Interviewer: The target is the Immunity protein 30 domain-containing protein from Macrococcus.

Target sequence: MKEQIEVLILNGEFERVRQLMTDNDFLDFEEAFIGAAQNTESVMFYTFIVEVMKEQESAELHDLAFLLLVYPLSEVTDAFKAAYYHAERSAGLTEYKEIKSLLQLLFLYTVPEPVLTDRQAYQVAKEILKLDPHNKIARDLMKRAVKKMDAGVVDINDLGRSQNA

Starting minibinder: SSNNAILFFIIDYARLMAGQLIENAEDDGDEDDLKKYKKYAKRLQYYLDIAKKEDIPRSSPKYKAIRKELIKISKALRRYLFDN

Designer: All structures and binding outcomes here are computed, not measured in the lab.

Interviewer: In the first trial, do the binder changes F9L/L16I help, hurt or make no difference?

Designer: They are predicted to hurt. In the binder's first helix, position 9 keeps the target's V111 and P112 but trades T110 for F80 and F107. Position 16 leaves the target's D140 and L141 for I137. The pose also shifts, and neither change can be blamed alone.

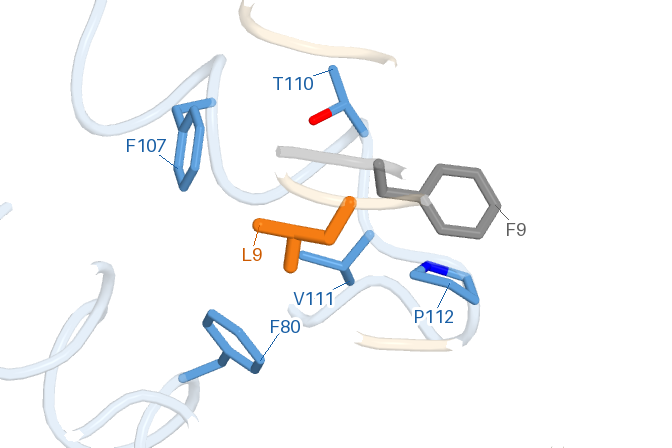
F9L beside target F80, F107 and T110 to P112, with the old side chain gray, the new one orange and target residues blue. Each close-up shows one of several predicted models, with close polar atoms joined by dashes; some don't hold up in repeat predictions, and the text doesn't count them.

Interviewer: Is Y63R likely to reinforce the interaction?

Designer: No, it likely leaves it as is. In the third helix, tyrosine only grazes the target's E75, whereas arginine forms a salt bridge with it. Two salt bridges disappear elsewhere, perhaps cancelling the gain.

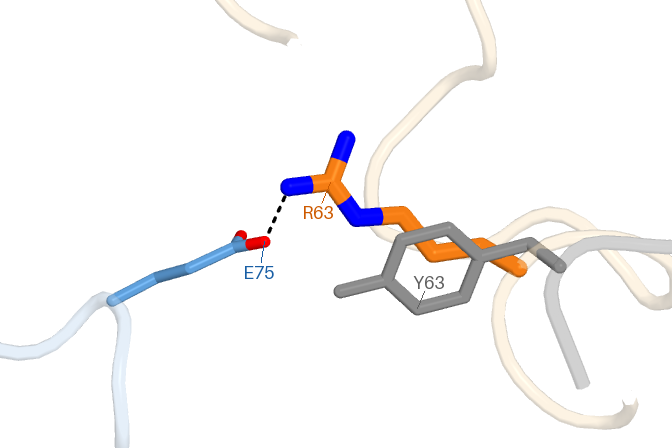
Y63R beside target E75.

Interviewer: Is the R67K variant a weaker or stronger partner?

Designer: Stronger, the model suggests, so it becomes the working design. Lysine in the third helix stops resting against the target's Y71, but keeps the contact with Q38 and the hydrogen bonds to S74 and the Y71 backbone. The binder's Y63 gains a hydrogen bond to target E75, so the slimmer side chain may let its neighbours settle better.

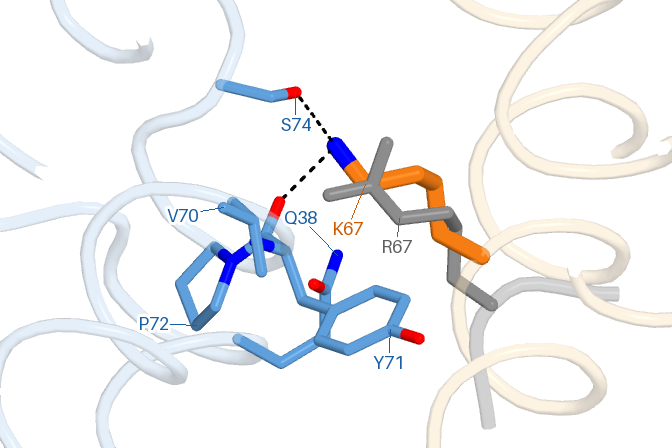
R67K among target Q38, V70, Y71, P72 and S74.

Interviewer: Does N3H make a stronger binder?

Designer: No, it is predicted to bind about as well. In the binder's opening loop, histidine lies against the target's E75, which asparagine only brushes. That extra contact seems to matter little.

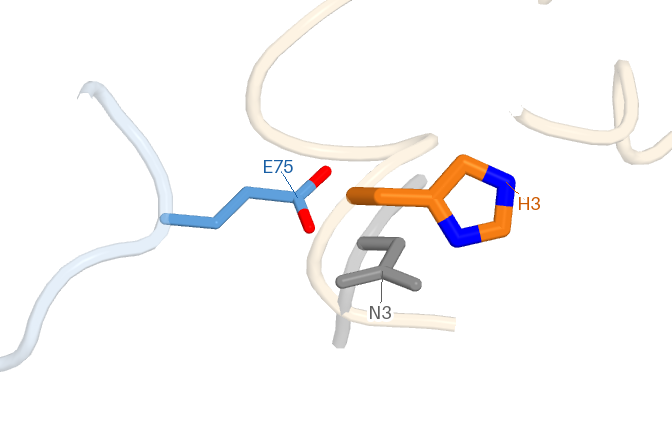
N3H beside target E75.

Interviewer: Would R58H bind less well than the working design?

Designer: No, about as well in the model. This loop arginine rests against the target's E75, while histidine just skims E41, suggesting that the original contact is dispensable.

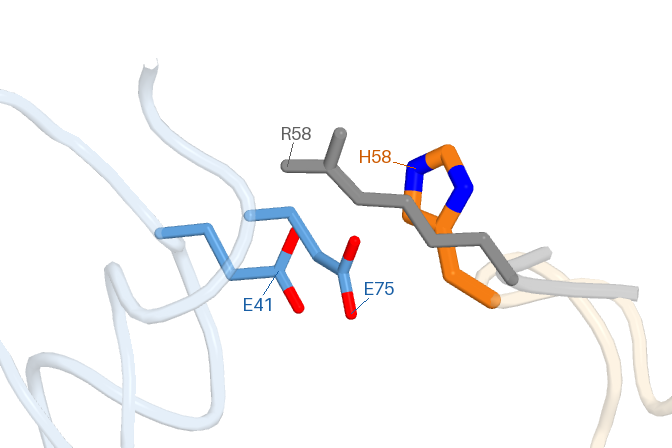
R58H near target E41 and E75.

Interviewer: How would you rate L81V?

Designer: It helps predicted binding and is carried forward. Leucine in the third helix touches the target's K100, while valine has no lasting contact. The first helix rearranges its contacts: binder A5 gains target P112 and binder F9 gains F80, although binder I10 and Y13 lose some. Less bulk may allow better seating, but the contacts don't settle it.

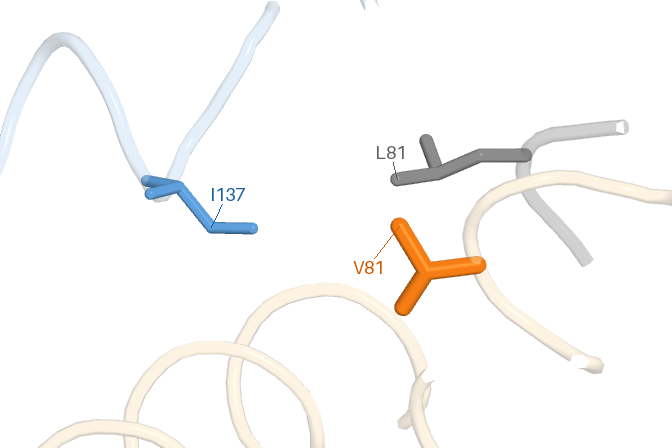
L81V near target I137, with the old binder laid onto the new pose.

Interviewer: Should R78L reinforce the interaction?

Designer: No, predicted binding holds level. This third-helix arginine touches the target's L67 and hydrogen-bonds to Q104, but sits near the positive K100. Leucine only grazes L67 and Y71. Losing a repulsion may offset losing a hydrogen bond.

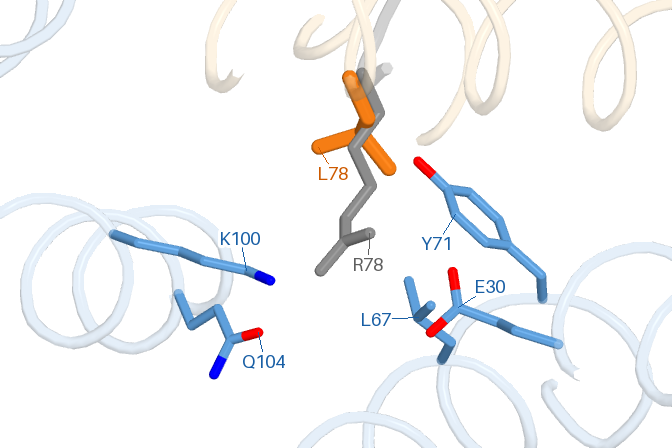
R78L among target E30, L67, Y71, K100 and Q104.

Interviewer: Is F9Q/V81Y a weaker or stronger partner?

Designer: Weaker, by the prediction. Glutamine keeps the target's T110, V111 and P112 but loses V70 and F80. Tyrosine at 81 reaches the target's I99, K100 and L103 and hydrogen-bonds to N135, and the pose shifts. A polar group in a greasy pocket could be responsible, as could renewed bulk at 81.

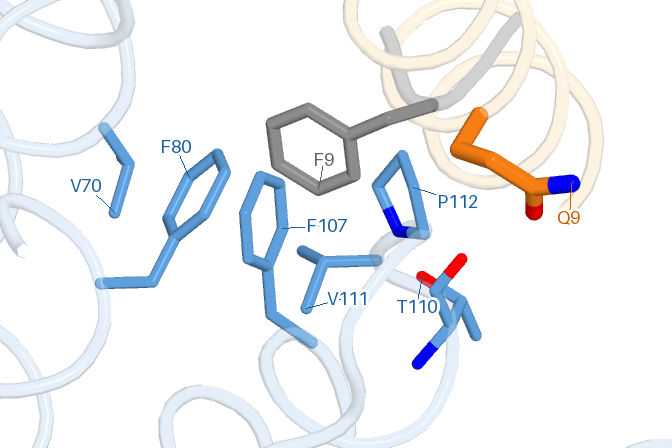
F9Q among target V70, F80, F107 and T110 to P112.

Interviewer: Is F9Y a stronger binder?

Designer: No, it is expected to bind similarly. Tyrosine keeps a ring against the target's F80, V111 and P112, trades T110 for F107, and hydrogen-bonds to the V70 backbone. The pocket seems to accept a hydroxyl without rewarding it.

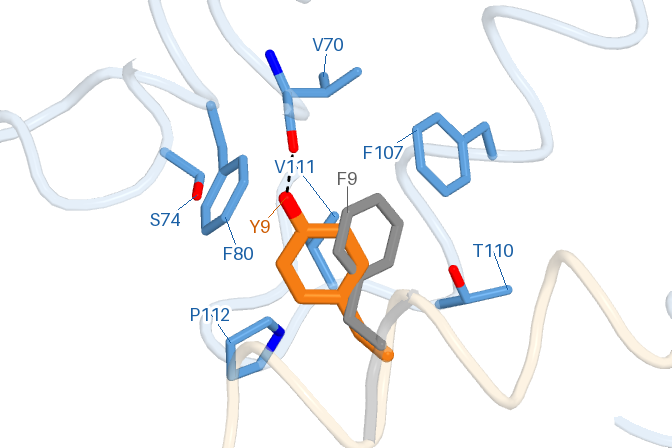
F9Y among target V70, S74, F80, F107 and T110 to P112.

Interviewer: Would R79E bind less well than the working design?

Designer: No, predicted binding is much the same. Reversing this third-helix charge removes a salt bridge to the target's D28 and puts glutamate near the acidic E30 and E31. That looks unfavorable, but the binder's K75 gains a bridge to target E30, which may compensate.

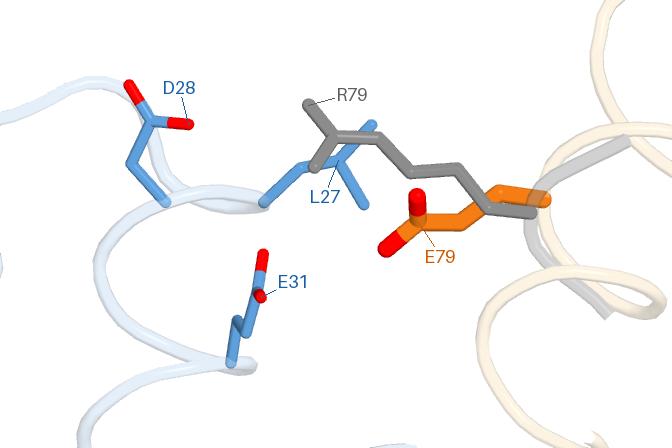
R79E near target L27, D28 and E31.

Interviewer: Does L16A help, hurt or neither?

Designer: It hurts in the model. Leucine reaches the target's D140 and L141, while alanine touches only I137. Isoleucine showed the same pattern in the earlier pair, so leucine's reach probably matters, beyond simply being hydrophobic.

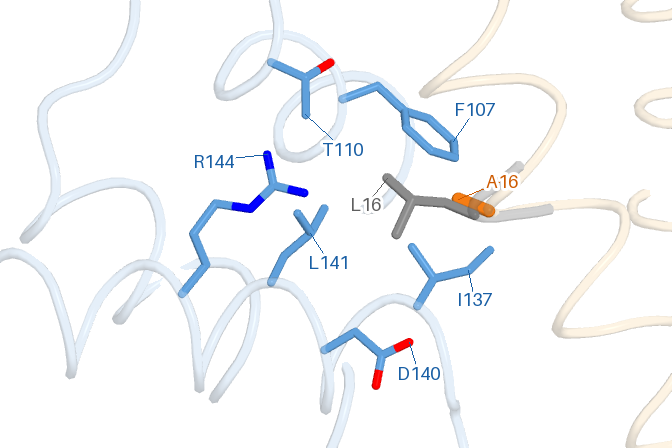
L16A near target F107, T110, I137, D140, L141 and R144.

Interviewer: Is F9W likely to reinforce the interaction?

Designer: No, it likely stays as it is. Tryptophan keeps phenylalanine's contacts and adds hydrogen bonds to the target's T110 and the F107 backbone. All three aromatics fare alike, suggesting that ring packing counts for more here than hydrogen bonding.

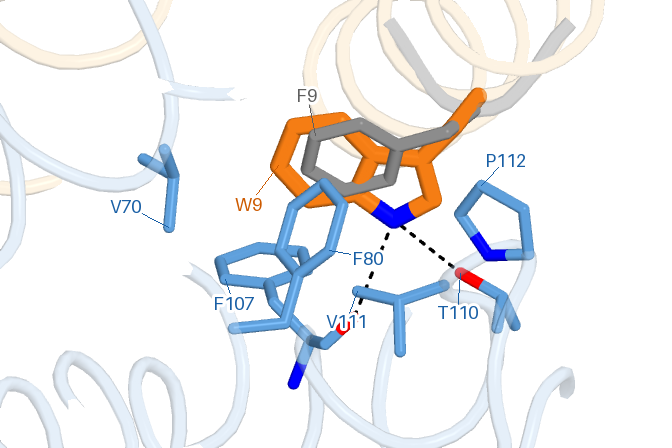
F9W among target V70, F80, F107 and T110 to P112.

Interviewer: Is K68T a weaker or stronger partner?

Designer: Neither, according to the prediction. This third-helix lysine only brushes the target's Q38 and N39, and threonine brushes Q38, so there seems little to lose.

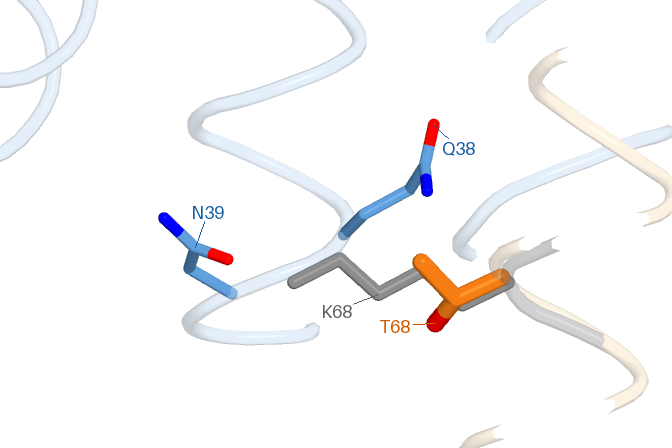
K68T beside target Q38 and N39.

Interviewer: Does R58E give a stronger binder?

Designer: No, its modelled binding is about equal. In the working design, this arginine now forms a salt bridge with the target's E75, and glutamate replaces that with like charges close together. As with histidine, the loop seems tolerant, perhaps because it can move.

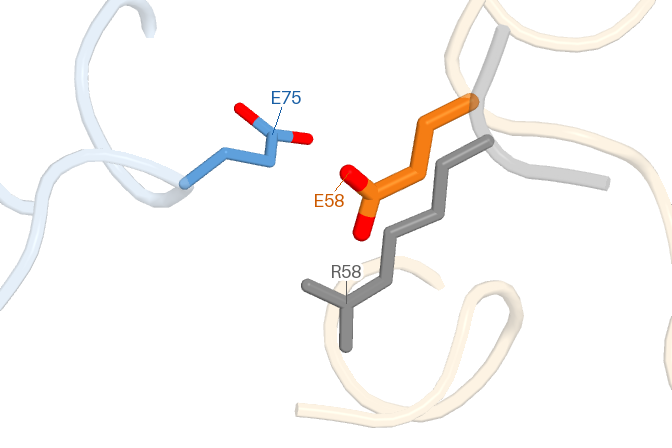
R58E beside target E75.

Interviewer: Would I6Q bind less well than the working design?

Designer: No, about as well, the model says. In the first helix, isoleucine lies against the target's S74 and E75, and glutamine against E75 and F80. These partly polar surroundings may suit either.

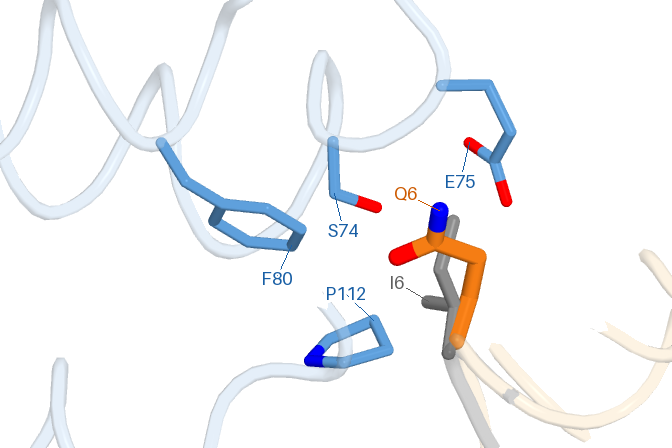
I6Q among target S74, E75, F80 and P112.

Interviewer: How do you rate R79E/F82V?

Designer: Neutral for predicted binding. Glutamate again gives up the bridge to the target's D28 and sits near E30 and E31. Further along the third helix, valine keeps the target's K100 but loses phenylalanine's contact with L103. Since R79E alone is also neutral, the ring at 82 looks dispensable.

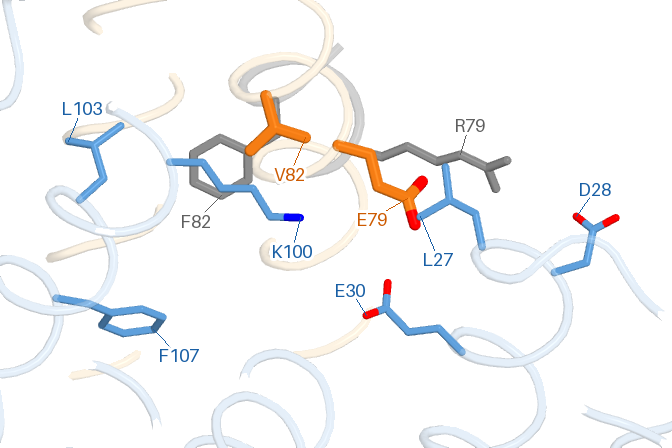
R79E/F82V near target L27, D28, E30, K100, L103 and F107.

Interviewer: Is K75L/D83Y likely to reinforce the interaction?

Designer: Yes, it is predicted to, and both changes are kept. In the third helix, leucine gives up lysine's salt bridge to the target's E31, keeps I34 and Y71, and adds L67, a patch suited to a hydrophobic side chain. Aspartate at 83 has no lasting contact, whereas tyrosine lies against the target's L27 and K100 and hydrogen-bonds to K100. Either change, or both, could supply the gain.

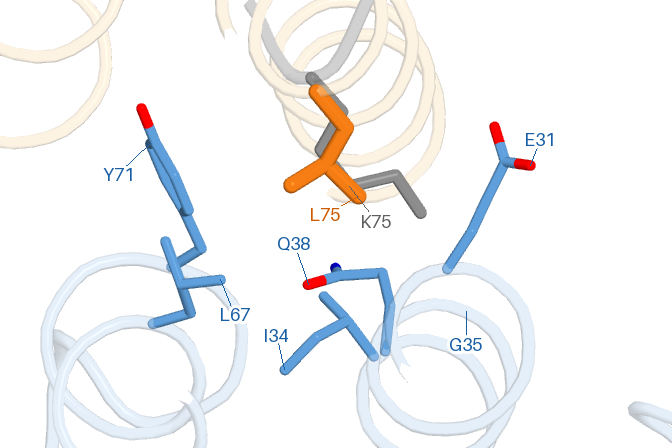
K75L among target E31, I34, G35, Q38, L67 and Y71.

Interviewer: Which design is best overall?

Designer: The one carrying R67K/K75L/L81V/D83Y. It is predicted to bind far better than the start, with a confidently modelled interface.

Final sequence: SSNNAILFFIIDYARLMAGQLIENAEDDGDEDDLKKYKKYAKRLQYYLDIAKKEDIPRSSPKYKAIKKELIKISLALRRYVFYN

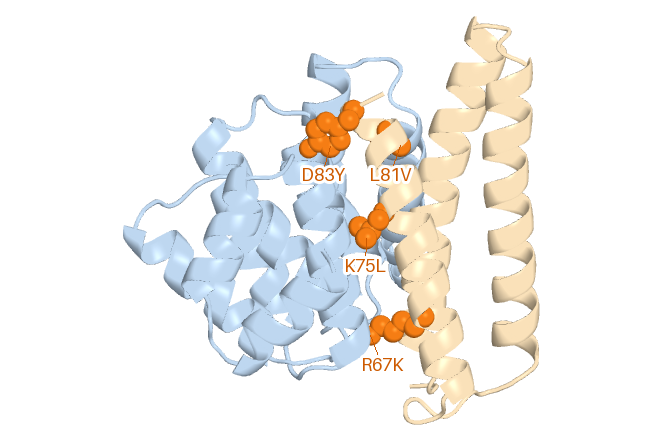
The final complex, with the target pale blue, the binder pale orange and side chains that differ from the start as orange spheres.

Interviewer: What does this target want from a binder?

Designer: The predictions favor two helices with well-fitted hydrophobic side chains. On the first, they favor leucine at 16, reaching the target's D140 and L141, and an aromatic at 9 against F80, V111 and P112. Binder D12, Y13, Q20 and E23 also hold contacts, though no trial changes them.

On the third helix, they favor lysine at 67, hydrogen-bonding around the target's Y71 to S74, and a small valine at 81. They also favor leucine at 75, against target I34, L67 and Y71, together with tyrosine at 83, against L27 and K100.

They argue against alanine at 16 and, less certainly because the changes come in pairs, against isoleucine at 16, losing the ring at 9 or placing a bulky ring at 81. Adding a salt bridge at 63 or reversing the charge at 58 or 79 makes little predicted difference, so fit appears to deserve attention before charge.